Designing a minibinder for blasticidin-S deaminase

The starting design is a helical minibinder of 65 residues that lies along a helix of its target, blasticidin-S deaminase from Bacillus cereus. Every structure and binding outcome described here comes from computation, and none has been measured.

Target sequence: MKTFNISQQDLELVEVATEKITMLYEDNKHHVGAAIRTKTGEIISAVHIEAYIGRVTVCAEAIAIGSAVSNGQKDFDTIVAVRHPYSDEVDRSIRVVSPCGMCRELISDYAPDCFVLIEMNGKLVKTTIEELIPLKYTRN

Starting binder sequence: QIQLSERSRRFFEEAGFDPAREVSDADLERALRERFGPAYARARNPAEFFEYYRRLLDRYLALLQ

The binder's S5, R7 and S8 face an acidic stretch of the target helix, formed by E12, E15 and E19. Further along, binder F36, A39, A43 and F49 surround target M23, while the binder loop at R44 and N45 hydrogen-bonds to the target's backbone. Each mutant is made from, and compared with, the best design so far, called the parent sequence.

1. Binder E48 touches target T22 and hydrogen-bonds to H84, while its helix 4 neighbour F49 covers target E19, T22 and M23. Should I expect E48N/F49L to boost binding? Result: No, expect a decline. N48 keeps both partners, but L49 no longer reaches E19, and binder A39 and A43 lose M23. The smaller leucine may loosen this nonpolar cluster, although the two edits are not separated.

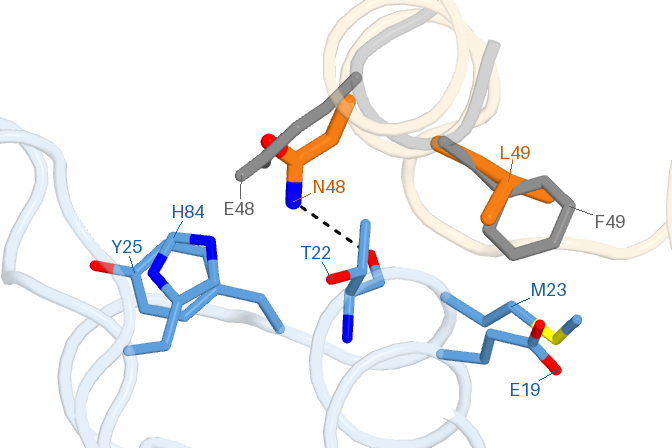
E48N/F49L beside target E19, T22, M23, Y25 and H84, with old side chains gray, new ones orange and target residues blue. In every panel, a dashed line is a polar contact in that particular model; the text follows the consensus of the predictions, so the two can differ.

2. Binder S8 in helix 1 hydrogen-bonds to target E15, and loop residue N45 to the backbone of target T22, M23 and Y25. What happens to binding when the binder carries S8K/N45D? Result: Binding probably deteriorates sharply. The binder cannot be placed reliably. Lysine may be too long for the serine's site, and an aspartate side chain cannot donate hydrogen bonds to backbone carbonyls as asparagine can.

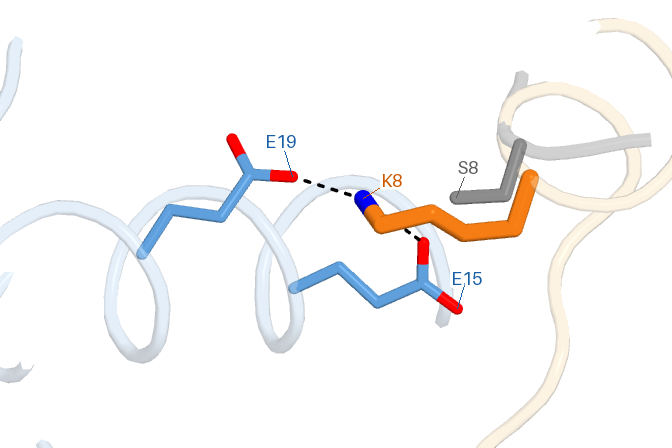
S8K with target E15 and E19.

3. In the binder's loops, I2 has no lasting target contact and A43 rests against target M23. Does I2Q/A43F enhance binding? Result: No, predicted binding is essentially unaltered. Q2 stays free and F43 still meets M23, while binder A39 loses that contact. The larger ring seems to be accommodated without adding much.

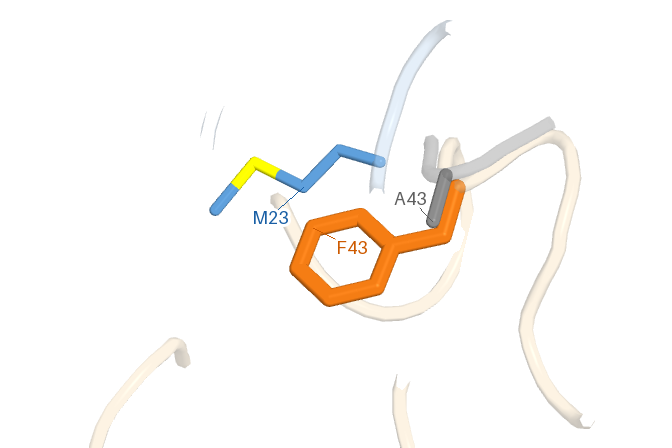
A43F next to target M23.

4. Neither R9 in binder helix 1 nor R55 in helix 4 holds a steady contact with the target. Does R9M/R55A show enhanced affinity over the parent sequence? Result: No, predicted affinity is comparable. M9 and A55 also stay clear of the target, which probably explains why removing both charges matters little.

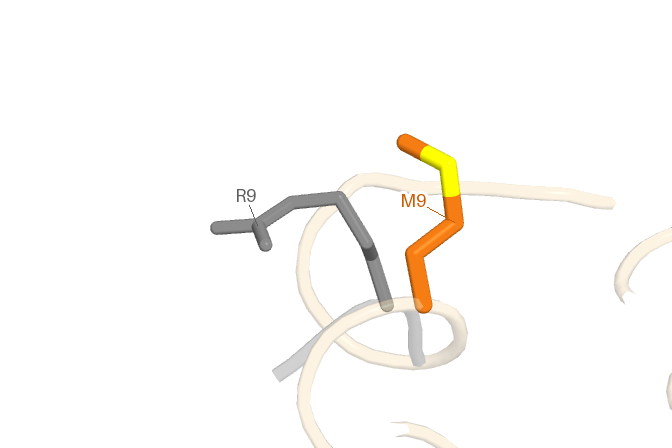
R9M, with no target residue near enough to draw.

5. Binder S8 hydrogen-bonds to target E15, and R44 makes a salt bridge to target E26 and a backbone hydrogen bond to M23. Should I expect S8A/R44K to boost binding? Result: No, expect little change. A8 only grazes E15. K44 loses the salt bridge, but keeps the backbone bond and leans on target L24. Neither the serine hydroxyl nor the bridge appears essential, perhaps because a new bond from the binder's S5 backbone to E15 compensates.

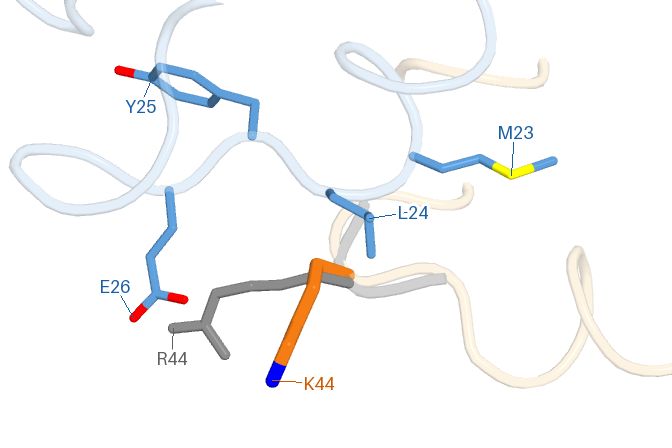
R44K beside target M23, L24, Y25 and E26.

6. Binder A39 in helix 3 touches target M23, and F49 spans target E19, T22 and M23. What happens to binding with A39Q/F49V? Result: Binding probably deteriorates. Q39 still meets M23, but V49 falls short of E19, and binder N45 loses its backbone bond to M23. The resemblance to the F49L mutant suggests that position 49 needs the reach of its ring.

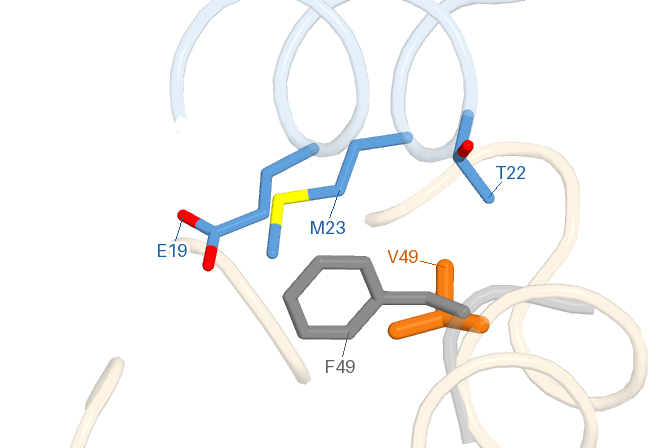
F49V with target E19, T22 and M23.

7. In the binder's opening loop, Q3 brushes target L11, while S5 sits against target L11 and E12 and hydrogen-bonds to E15. Does Q3I/S5I enhance binding? Result: No, it is predicted to reduce binding. No dependable bound arrangement emerges. One possible reason is that isoleucine at position 5 puts branched, nonpolar bulk where a hydroxyl served the target's carboxylate.

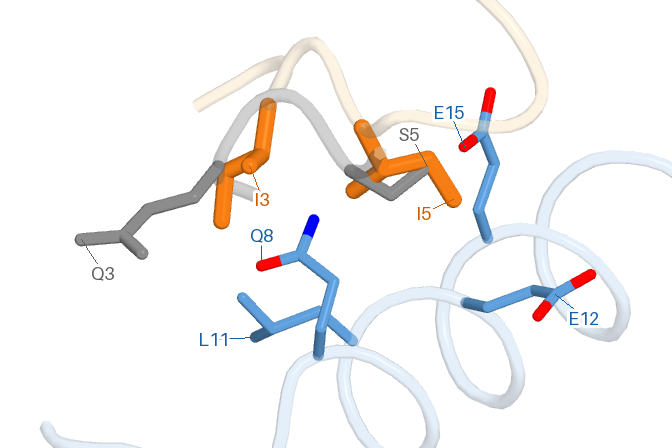
Q3I/S5I near target Q8, L11, E12 and E15.

8. Binder R7 lies against target E12 and forms salt bridges with E15 and E19, and binder F49 covers target E19, T22 and M23. Does R7Y/F49E show enhanced affinity over the parent sequence? Result: No, predicted affinity is greatly diminished. The binder's position becomes uncertain. Removing a positive charge and adding a negative one probably suits this acidic helix poorly, as does taking nonpolar cover away from M23.

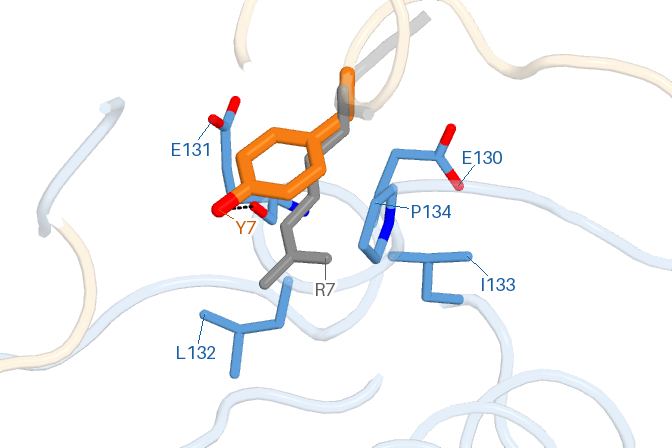
R7Y, with the old binder laid onto the new pose, near target E130, E131, L132, I133 and P134.

9. Binder S5 touches target L11 and E12 and bonds to E15, while binder E48 meets target T22 and H84. Should I expect S5Y/E48H to boost binding? Result: No, expect a decline. H48 keeps the H84 bond and touches target Y25. Y5 lies on target V14 and E15 without the serine's hydrogen bond, and the binder loses its E6 bond to target Q8 and its R7 bridge to E15. The bulky ring may displace this segment.

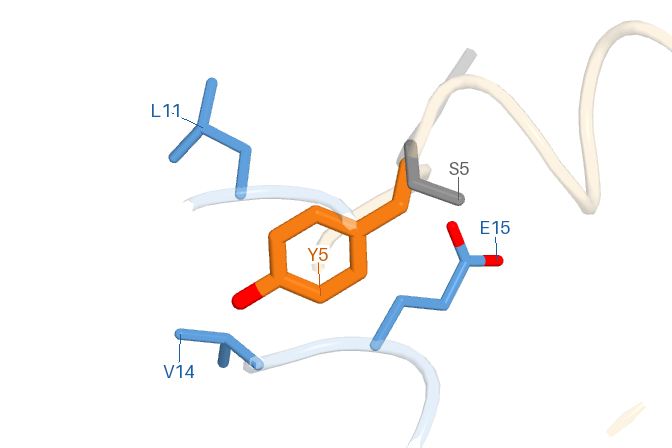
S5Y, with the old binder overlaid on the new pose, beside target L11, V14 and E15.

10. Binder R9 has no steady partner on the target, and L56 in helix 4 only grazes target E15. What happens to binding when the binder carries R9M/L56R? Result: Binding probably improves, and this mutant becomes the parent sequence. Neither new residue makes a lasting contact, though binder Y52 now touches target E19, so the contacts explain little. A positive charge near the target's glutamates may help at a distance.

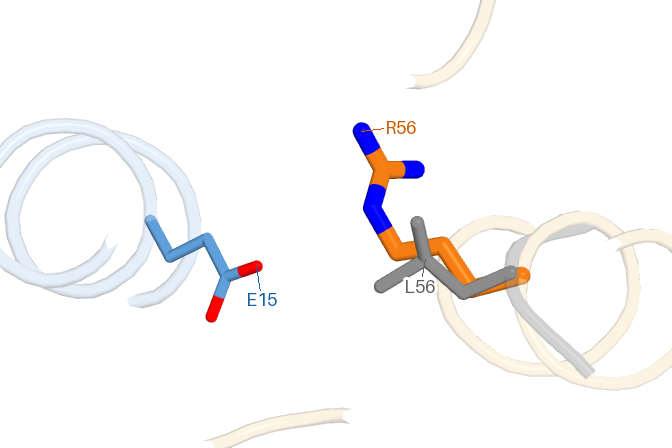
L56R near target E15.

11. Binder A43 rests on target M23, and Y53 in helix 4 both touches and hydrogen-bonds to target E19. Does A43G/Y53Q enhance binding? Result: Yes, it is predicted to enhance binding, and both edits are kept. G43 and Q53 hardly reach the old partners, but binder N45 gains hydrogen bonds to the backbone of target T22 and M23, and R56 settles against target E15. A more flexible loop and a slimmer side chain may let their neighbours fit better.

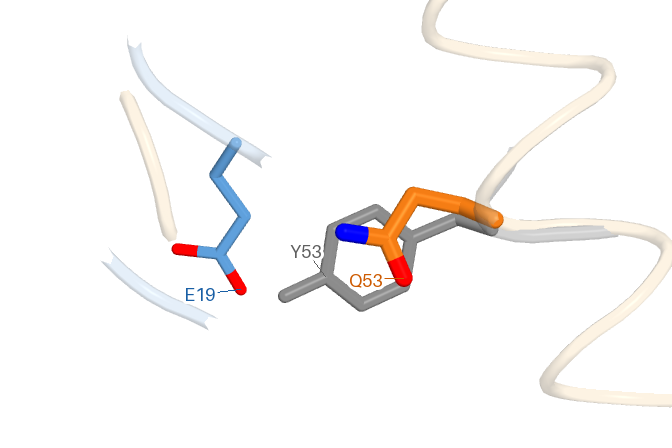
Y53Q beside target E19.

12. Binder L4, in the opening loop, lightly brushes target Q8, L11 and E15, and binder S8 hydrogen-bonds to E15. Does L4K/S8N show enhanced affinity over the parent sequence? Result: No, expected affinity is far lower. The binder finds no reliable placement. Since the alanine mutant holds level while the lysine and asparagine mutants fall, position 8 may have room only for a small residue, though L4K could also be responsible.

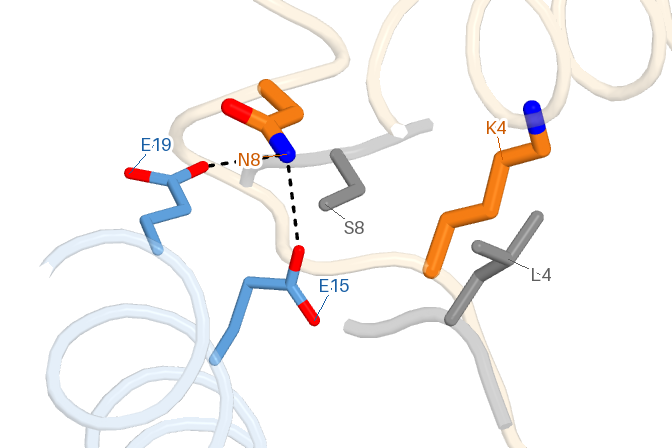
L4K/S8N with target E15 and E19.

13. In binder helix 4, E48 meets target T22 and H84, and Y52 rests on target T18. Should I expect E48N/Y52H to boost binding? Result: Yes, a boost is likely, and both edits join the parent sequence. N48 hydrogen-bonds to H84 and the T22 backbone, and H52 contacts target T18, T22 and I94. Binder I2 settles on target V14, V96 and L124, although R7 loses its bridges to E15 and E19. The wider packing may explain the gain, and the outcome hints that F49L is the burden in the first mutant.

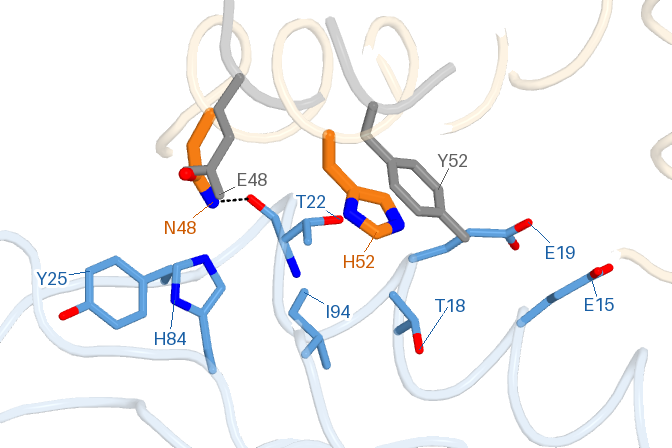
E48N/Y52H among target E15, T18, E19, T22, Y25, H84 and I94.

14. Binder R55 now lies against the like-charged target R92, and binder R56 forms a salt bridge with target E15. What happens to binding with R55W/R56H? Result: Binding probably deteriorates. W55 finds no steady partner, H56 scarcely reaches E15, and binder I2 leaves target V96 and L124. Losing the salt bridge may outweigh any relief from repulsion.

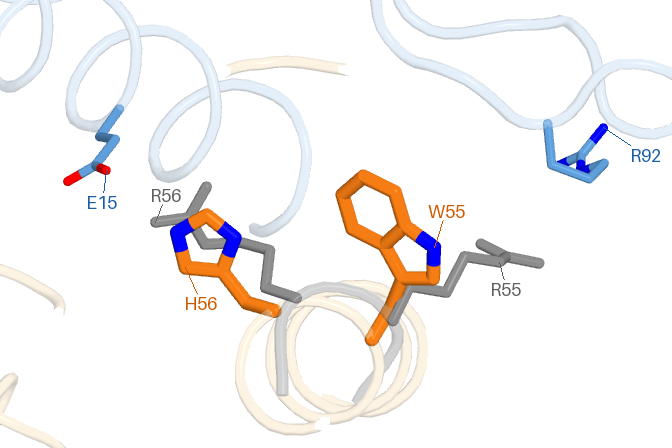
R55W/R56H with target E15 and R92.

15. Binder R7 now forms a salt bridge with target E12, and F36 in helix 2 lies over target E19 and M23. Does R7E/F36R enhance binding? Result: No, it is predicted to reduce binding greatly. R36 bridges to E19 but gives up M23, E7 sits against E12, and binder I2 loses its nonpolar contacts. Placing two carboxylates together is a plausible cause, though neither edit is tested alone.

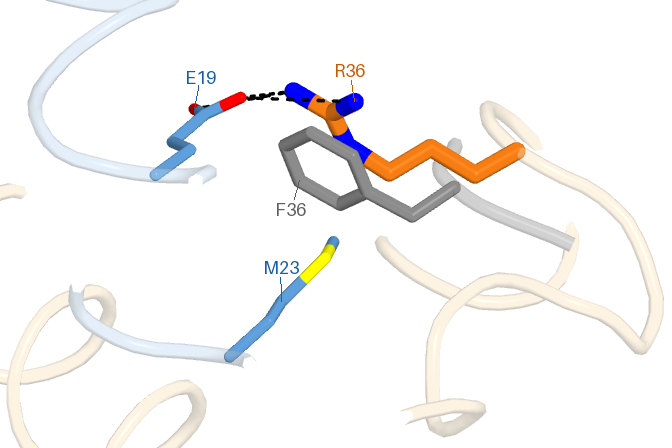
F36R beside target E19 and M23.

16. Binder Q3 rests on target L11, and R56 pairs with target E15. Does Q3R/R56L show enhanced affinity over the parent sequence? Result: No, modelled affinity is diminished. R3 only skims L11, L56 has no lasting contact, and binder I2 slips off its patch, although R7 regains its bridges to target E15 and E19. This again suggests that the charge at position 56 is useful.

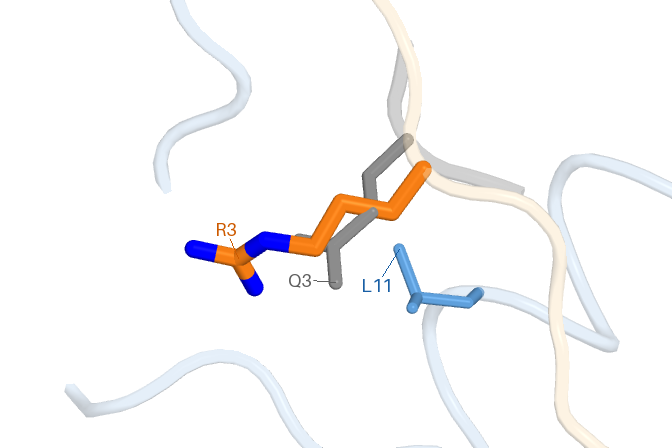
Q3R next to target L11.

17. Binder S5 touches target L11 and bonds to E15 through both backbone and side chain, while F36 covers target E19 and M23. Should I expect S5N/F36N to boost binding? Result: No, expect a steep decline. N5 keeps L11 but loses the bonds to E15, N36 is out of contact, and binder A39 loses M23. Either the broken hydrogen bonds or the exposure of M23 could account for the drop.

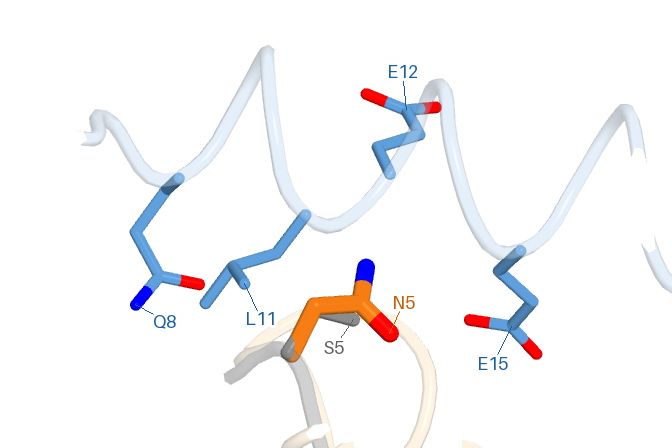
S5N with target Q8, L11, E12 and E15.

18. Binder F36 lies over target E19 and M23, and N48 hydrogen-bonds to target H84 and the T22 backbone. What happens to binding when the binder carries F36H/N48W? Result: Binding probably deteriorates severely. The modelled placement is too uncertain to show new contacts. Tryptophan may be too large for the polar niche that asparagine fills, though F36H may contribute.

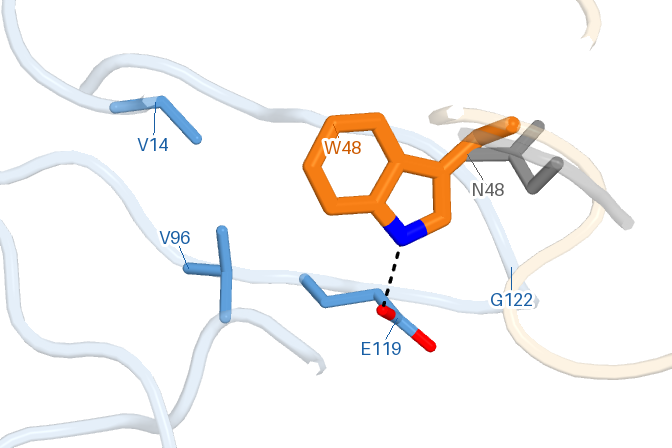
N48W, with the old binder laid onto the new pose, near target V14, V96, E119 and G122.

19. Binder F36 contacts target E19 and M23, and H52 contacts target T18, T22 and I94. Does F36N/H52N enhance binding? Result: No, predicted binding is about the same. N36 just brushes E19, N52 keeps only T22, and binder I2 leaves its patch, while Q53 gains a hydrogen bond to E19. The contacts do not explain why so much lost packing costs so little. Because F36N is tolerated here, S5N is the likelier cause of the drop in mutant 17.

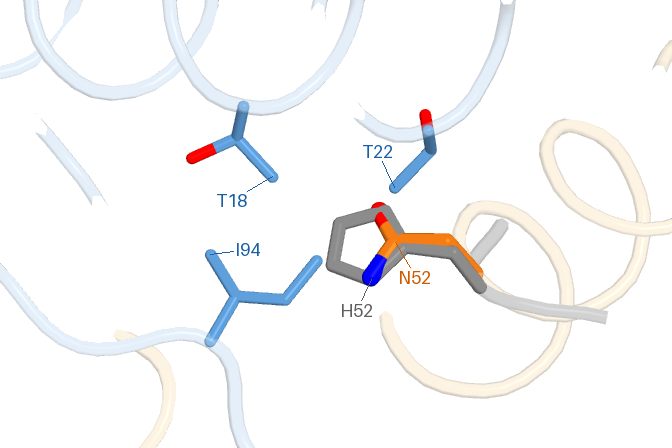
H52N beside target T18, T22 and I94.

The best design overall is mutant 13, which carries R9M/A43G/E48N/Y52H/Y53Q/L56R. It is predicted to bind far better than the starting design, and its interface is modelled with confidence.

Final binder sequence: QIQLSERSMRFFEEAGFDPAREVSDADLERALRERFGPAYARGRNPANFFEHQRRRLDRYLALLQ

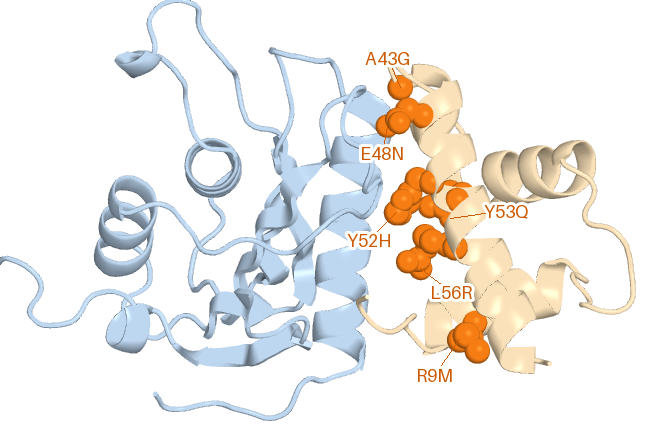
The final complex, with the target pale blue, the binder pale orange and side chains changed from the start as orange spheres.

Since all edits come in pairs, the preferences of single positions are inferences. Along the target's acidic helix, the predictions favor serine at binder position 5 to hydrogen-bond with target E15, a small residue at 8, and arginines at 7 and 56 to pair with target E12 and E15. Around target T22 and M23, they favor phenylalanine at binder position 49 and asparagines at 45 and 48, which bond to the target's backbone. Histidine at 52 does well alongside N48, as does glycine at 43 alongside glutamine at 53. Binder positions 2, 9, 36, 43, 44, 52 and 55 each accept some substitution without a predicted loss.

The predictions disfavor larger side chains at binder positions 5 and 8, smaller aliphatic ones at 49, tryptophan at 48, and loss of the positive charge at 56. Acidic residues at 7, 45 and 49 each accompany a large predicted drop, so new negative charge facing this glutamate-rich surface is best avoided.